# Substitutions in a minibinder against lactoylglutathione lyase

Target, lactoylglutathione lyase: MTRPAGTESFALNQTMLRIRDPKPSLAFYQDVLGMTLLQKLDFEEMRFSLYFLAYLAEGESIPDDPAERAHFIFDRETTLELTHNWGTESDPDFKGYHDGNADPRGFGHIGISVADVGEACARFESLGVSFKKRPQDGKMKDIAFITDPDGYWIEILSAAGMKDSLPPR

Starting binder: MKKLTRAEAIALFEYLREKGAEAYEAGGTDGFSDEEKEEIDRQLEEAKAALRRLMKENPGDPDLAEKYLKIAVLISIWKALR

Folding the sequences together gives this model.
């Protein structure tokens, strides 16, 4: 399989989500979903922070050298970039960021592949995670949708659960 | 040819941080002349190269490391706003 010329090095490196409050968001993505924070960057004059998270393979470690760490973060598939505009966490008039599953419709969700949807969702239930859709009966390749602290949808799926749902190419 | 000292690279970074903040708050670079934009383009690349070199010359310097990571993001912000 070959890509068009000039695209050989392209990688889907990141998805960016704006978050109201990094405290619950970082706890969710790290403690519930098991991601690792690779780098926090504060831009004091612009009044925002960036948080880059990813799943690390067993034995991977974050490089100490900043040039190596930049490649580690920005050459991989895939990172989650959380953007915190300062003050949204304490502003009583802040209405929250738009979830594209409400009108006007837009960006829908990110997907997290897991080995077993039932087991993952049992863990999420025990941790008090909010669900938009729970797996049905557990016998199918069911998908779950959970929400993060900002109400963004996260699809929980497994390859095993999806194998009977795909049409022929 | 002329290598920036640590103090000069940090001063250049701080200047560029302020220019980036001006553009960010304005939602664009229309408040800058064409000459200023071109000069800032050059200075951003110069600061990045200087910070990269200084980090290698001063391993374990957390201030240089932070500024190097930040300059990459500042370049992206500036290019998006131009």
């Amino acid at each position: 399989m070959t890509r068009p010329a000039g695209t050989e090095s392209f990688a889907l490196n990141q998805t960016m989500l704006r978050i109201r409050d990094p405290k619950p968001s970082l706890a969710f993505y790290q403690d519930v979903l098991g991601m690792t924070l690779l780098q926090k960057l504060d831009f004091e004059e612009m009044r925002f922070s960036l948080y880059f998270l990813a799943y690390l393979a067993e034995g991977e470690s974050i490089p100490d050298d900043p040039a190596e760490r930049a490649h580690f973060i920005f050459d991989r598939e895939t990172t989650l970039e959380l953007t915190h505009n300062w003050g949204t966490e304490s502003d009583p008039d802040f209405k929250g960021y738009h979830d594209g599953n409400a009108d006007p419709r837009g960006f829908g969700h990110i997907g997290i592949s897991v080995a077993d949807v039932g087991e993952a969702c049992a863990r999420f239930e025990s941790l008090g995670v909010s669900f938009k859709k729970r797996p049905q009966d557990g016998k199918m390749k069911d998908i779950a949708f959970i929400t993060d602290p900002d109400g963004y949808w996260i699809e929980i799926l497994s390859a095993a659960g999806m194998k009977d749902s795909l049409p022929p190419r | 040819m002329k290598k920036l000292t640590r103090a000069e690279a940090i001063a250049l970074f701080e200047y560029l941080r302020e220019k980036g903040a001006e553009a960010y708050e304005a939602g664009g670079t229309d408040g800058f002349s064409d000459e200023e934009k071109e000069e800032i383009d050059r200075q951003l690349e110069e600061a990045k190269a200087a910070l990269r070199r200084l980090m290698k010359e001063n391993p374990g310097d957390p201030d240089l490391a932070e500024k190097y990571l930040k300059i990459a993001v500042l370049i992206s912000i500036w290019k998006a706003l131009r």

Nothing was measured in the laboratory; every structure and every effect was a computational prediction.

## Helix 3 and the target surface around P66

The first variant combined R17A in binder helix 1 with A65R in helix 3, and predicted affinity was maintained relative to the start. A17 still lay against target E45 but lost the arginine's salt bridge to it. R65 kept the contact with target P66 and hydrogen-bonded to the D64 backbone, while bringing its positive charge close to target R69. Gains and losses may have cancelled, and the start remained the working design.

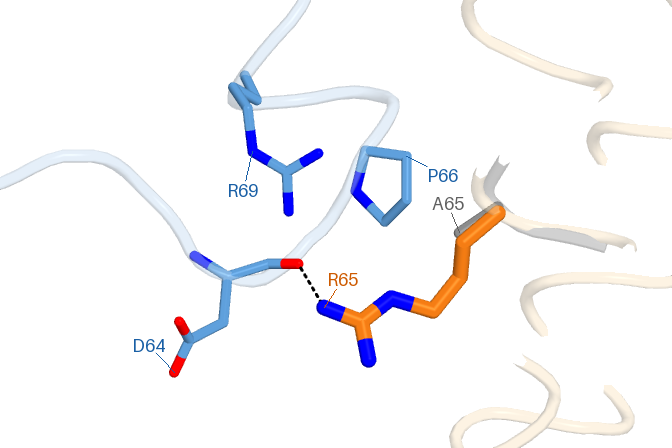
Binder A65R with target D64, P66 and R69, showing the old side chain in gray, the new one in orange and target residues in blue. Only one of the repeated predictions is pictured each time, with dashes for its possible hydrogen bonds; the text goes by what most predictions agree on, which may be fewer bonds.

In helix 3, L69V lowered predicted binding. The leucine had rested against target Q39, L41 and A70, whereas the valine variant could not be placed reliably on the target. A shorter, β-branched side chain probably could not span this patch between strand and helix. L69 was retained.

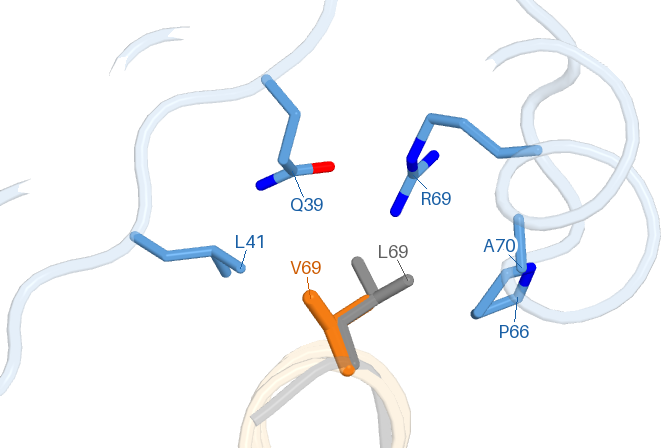
Binder L69V, laid onto the earlier design's pose, with target Q39, L41, P66, R69 and A70.

## Helix 2 and the target's D64–D65 loop

With M55F in helix 2, modelled binding improved greatly. Methionine had touched only target P66, while phenylalanine covered D64, D65 and P66, plausibly because a flat ring fits well against proline and the adjoining loop. Binder R52 gained a salt bridge to target D65 and contact with A67, and binder R17 paired with target E44, although helix 3 lost contacts with target F48 and L50. This variant became the working design.

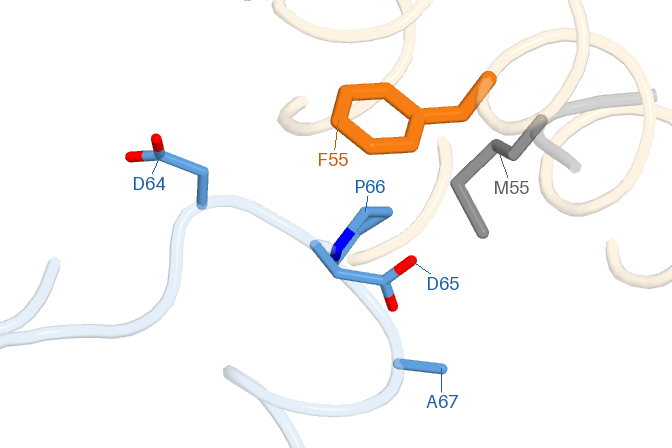
Binder M55F with target D64, D65, P66 and A67.

For E18K in helix 1 with R52K in helix 2, predicted binding went down sharply. K18 removed a like-charge pairing with target E45 but hardly reached that residue. K52 kept neither the salt bridge to target D65 nor the contact with A67, and binder R17 lost its bridge to target E44. Positive charge alone seemed insufficient at position 52, though the two substitutions were not separated. Neither was kept.

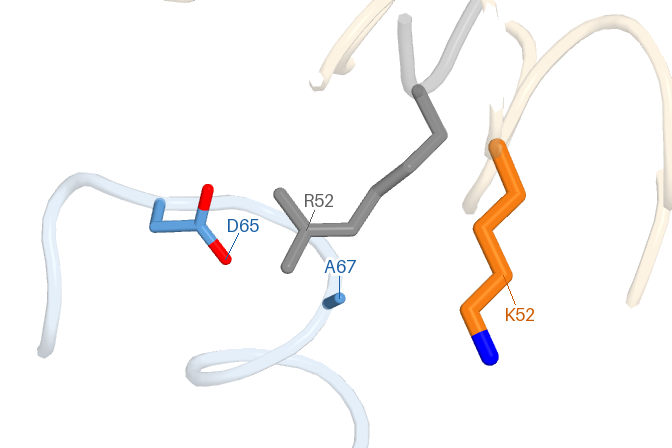
Binder R52K with target D65 and A67.

The computed effect of F55E with Y68W was strongly detrimental, and the pair was dropped. E55 still touched target P66 but set a carboxylate beside D65, which lost its salt bridge to binder R52. In helix 3, W68 kept the tyrosine's contacts with target P66 and A67 and added A70. Charge repulsion and the missing ring at position 55 probably outweighed any added packing.

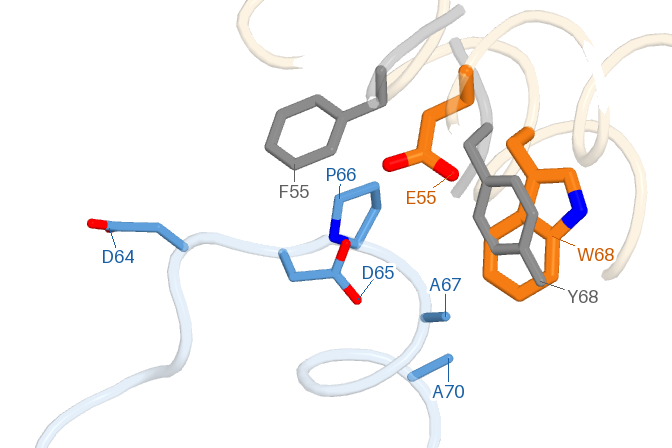
Binder Y68W and F55E with target D64, D65, P66, A67 and A70.

The prediction for R17A with F55Y was improved binding to the target. A17 gave up the salt bridge to target E44 and lay against E45. Y55 kept a ring on target D65 and P66 but no longer touched D64, while binder L69 gained target P66 and binder K70 gained target L41. Helix 3 may have seated more closely, but neither substitution could be credited alone. Both entered the working design.

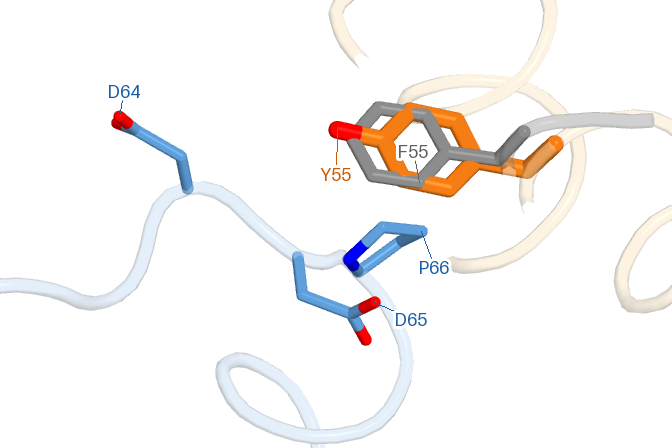
Binder F55Y with target D64, D65 and P66.

Following E18Y and Y55M, predicted affinity decreased markedly relative to the working design. Y18 only grazed target E45. M55 touched target P66 and A67 but left D65; binder R52 lost its hold on target D65 and A67, and binder Y68 lost target P66. This resembled a reversal of M55F, suggesting that the ring supported neighboring contacts. The variant was set aside.

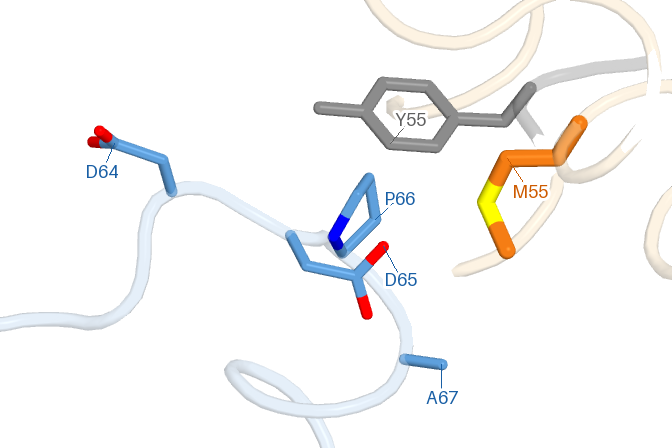
Binder Y55M with target D64, D65, P66 and A67.

Together, Y55A and Y68F lowered predicted binding, and the working design was unchanged. F68 touched target P66 and A67 just as tyrosine had, but A55 reached only P66. The bridge from binder R52 to target D65 disappeared, as did the contacts of binder L69 with target P66 and binder V73 with target L41. Removing the ring at position 55 was the likelier cause.

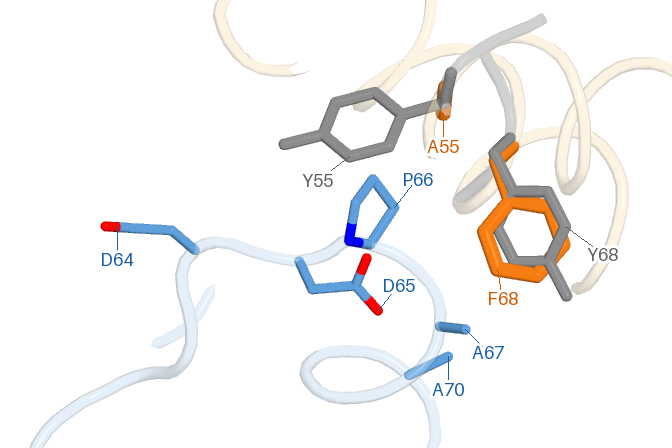
Binder Y68F and Y55A with target D64, D65, P66, A67 and A70.

## The target's Q39–F43 strand and adjoining surface

With Y55V and L69I, modelled binding worsened greatly. V55 held only target P66, and I69 kept target L41 and P66 while losing Q39 and A70. Binder R52 also disengaged from target D65 and A67. Both new residues are β-branched, which may have suited neither the binder's helices nor the reach needed here. Neither was carried forward.

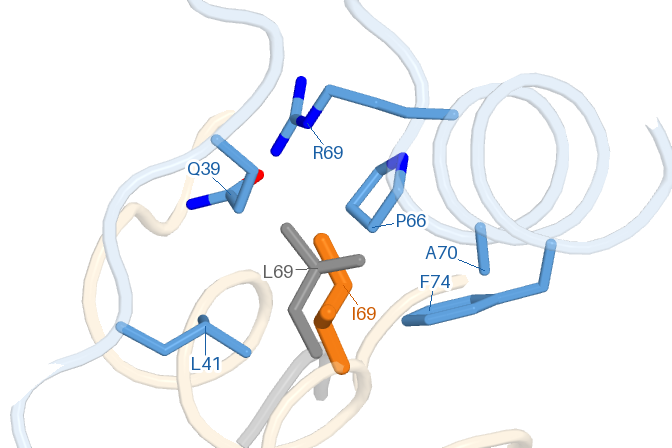
Binder L69I with target Q39, L41, P66, R69, A70 and F74.

For E66A with K70W, both in helix 3, predicted binding went down steeply, and the pair was discarded. Binder E66 had only brushed target L41. K70, by contrast, had lain along target L41 and F43, hydrogen-bonded to the D42 backbone and formed a salt bridge with E44. The variant had no dependable binding geometry, so its contacts were unknown, but tryptophan could not have supplied lysine's charged tip.

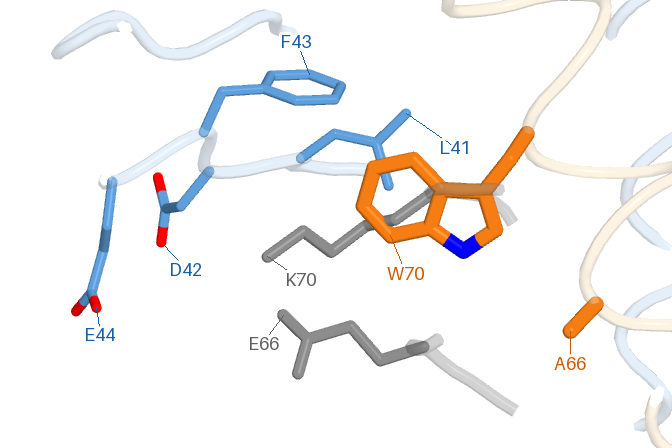
Binder K70W and E66A with target L41, D42, F43 and E44.

The computed effect of A21N in helix 1 with K70V was strongly detrimental. N21 kept the contact with target E45 and added M46. V70 preserved packing against target L41 and F43 but lost the bonds to D42 and E44, and binder E66 now sat near the like-charged target D42. Hydrophobic contact alone appeared inadequate at position 70, although N21 may also have contributed. A21 and K70 were retained.

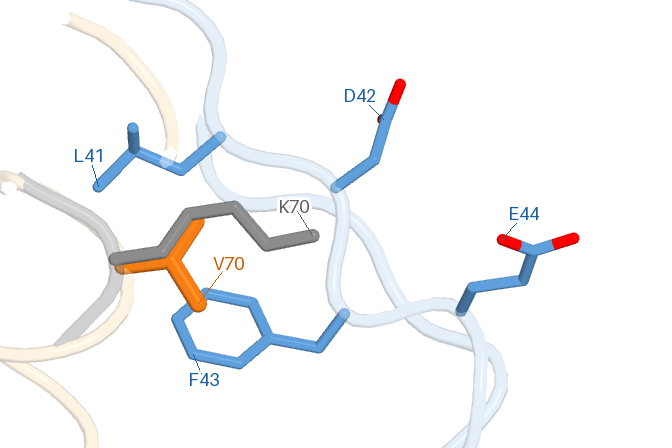
Binder K70V with target L41, D42, F43 and E44.

The prediction for Y55L with G60D was severely impaired binding, and neither was adopted. Position 60, in a binder loop, made no consistent contact with the target before or after. L55 touched target P66 but not D65, and binder V73 lost target L41. The salt bridge from binder R52 survived, suggesting that the ring at position 55 mattered beyond supporting that bridge, though losing the loop glycine could also have been costly.

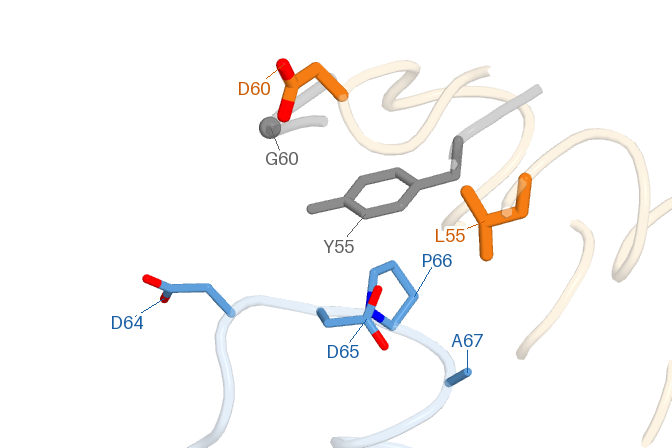
Binder Y55L and G60D with target D64, D65, P66 and A67.

Following L69W alone, predicted affinity decreased greatly. Tryptophan kept target Q39, L41 and A70 and exchanged P66 for I73. Hydrogen bonds appeared from binder Y24 to target N85 and from binder Y55 to target D65, but Y55 no longer packed against that aspartate, and binder R52 lost target D65 and A67. The bulky indole may have shifted the binder enough to disturb helix 2. Leucine stayed.

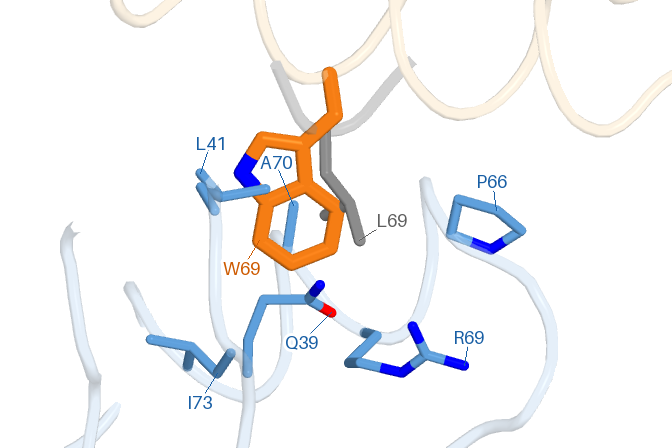
Binder L69W with target Q39, L41, P66, R69, A70 and I73.

## Along the face of helix 3

Together, Y68F and A72L raised predicted binding. F68 preserved the contacts with target P66 and A67, and L72 just reached target A70, where alanine had made no lasting contact. Binder V73 lost target L41. These small changes did not clearly explain the gain; a more hydrophobic edge or better packing within the binder was possible. Both substitutions joined the working design.

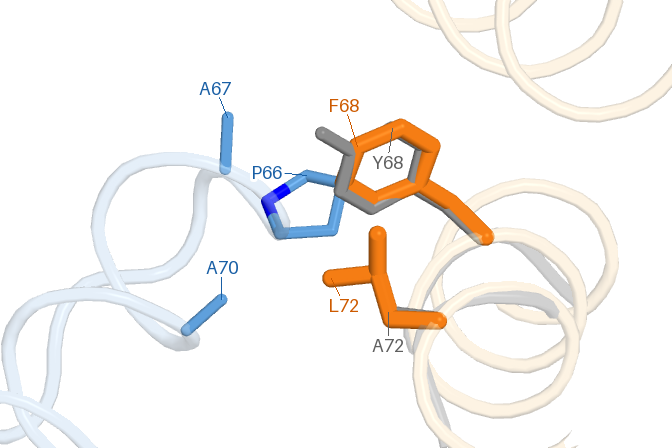
Binder Y68F and A72L with target P66, A67 and A70.

With E66W and V73F, modelled binding worsened greatly, and the variant's position on the target was uncertain. Binder E66 had only skimmed target K40 and L41, while V73 had sat against target F43. There may have been too little room for a ring at position 73, but the tryptophan could equally have interfered. Both were rejected.

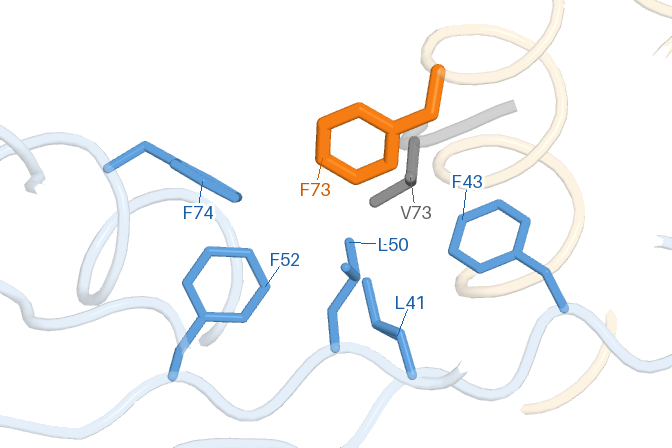
Binder V73F with target L41, F43, L50, F52 and F74.

For A65K with L69M, predicted binding went down. K65 stayed on target P66 and added a salt bridge to D64, and M69 touched the same target residues as leucine. Binder Y55 gained a hydrogen bond to target D65, but binder R52 lost target D65 and A67. The new polar contacts apparently did not offset that loss or the greater flexibility of methionine. The working design was unchanged.

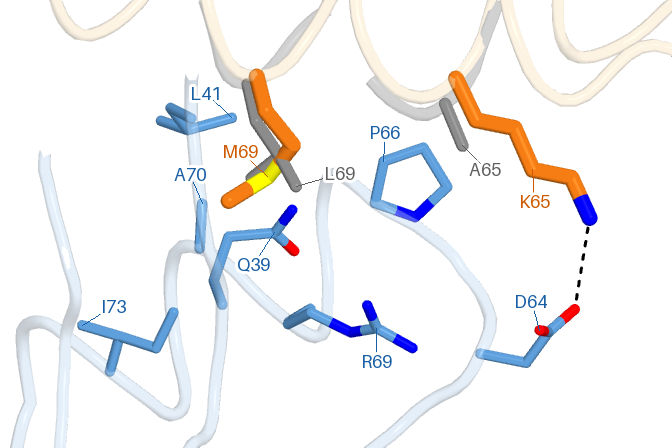
Binder L69M and A65K with target Q39, L41, D64, P66, R69, A70 and I73.

The computed effect of Y55A with I77T was strongly detrimental. A55 again reached only target P66, binder R52 lost target D65 and A67, and binder F68 also lost A67. The smaller, polar T77 made only marginal contact with target M46, against which isoleucine had packed. Loosening at two separate patches probably outweighed gains elsewhere, including a hydrogen bond from binder Y24 to target N85. Neither substitution was kept.

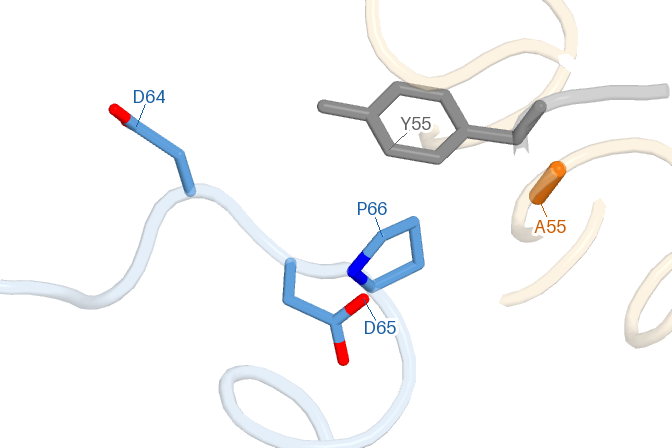
Binder Y55A with target D64, D65 and P66.

## The interface as a whole

The best design carried R17A, M55Y (by way of phenylalanine), Y68F and A72L. It was predicted to bind far better than the start, and its interface was modelled with confidence.

Final binder: MKKLTRAEAIALFEYLAEKGAEAYEAGGTDGFSDEEKEEIDRQLEEAKAALRRLYKENPGDPDLAEKFLKILVLISIWKALR

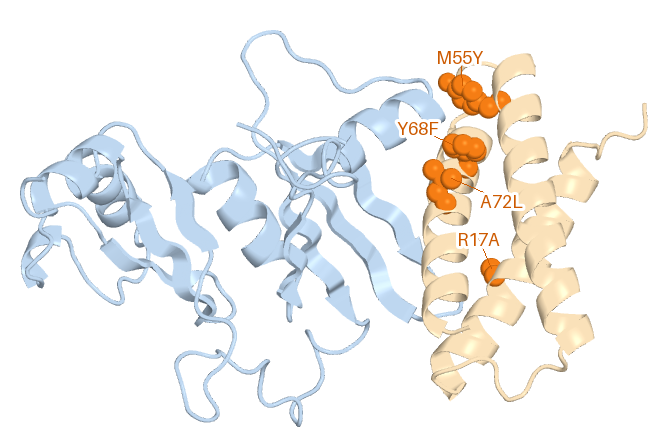
The final complex, with the target in pale blue, the binder in pale orange and side chains that differ from the start as orange spheres.

The predictions favored an aromatic ring, tyrosine or phenylalanine, at binder position 55 over target D65 and P66, with arginine at binder position 52 pairing with that aspartate. On helix 3 they favored leucine at 69 against target Q39, L41, P66 and A70, and lysine at 70, whose stem lay on target L41 and F43 while its tip engaged D42 and E44. Binder F68 and L72 were favored as a pair. Binder V73, I77 and Y24 covered the target's hydrophobic F43, M46 and F48, and alanine sufficed at binder positions 17, 21 and 65.

The predictions argued against both valine and tryptophan at binder position 69. On the less direct evidence of paired substitutions, they also disfavored acidic or aliphatic residues at 55, lysine at 52, uncharged residues at 70, large rings at 66 and 73, and a small polar residue at 77. Added contacts were no guarantee of better predicted binding, and every variant that lost the salt bridge from binder R52 to target D65 fared worse.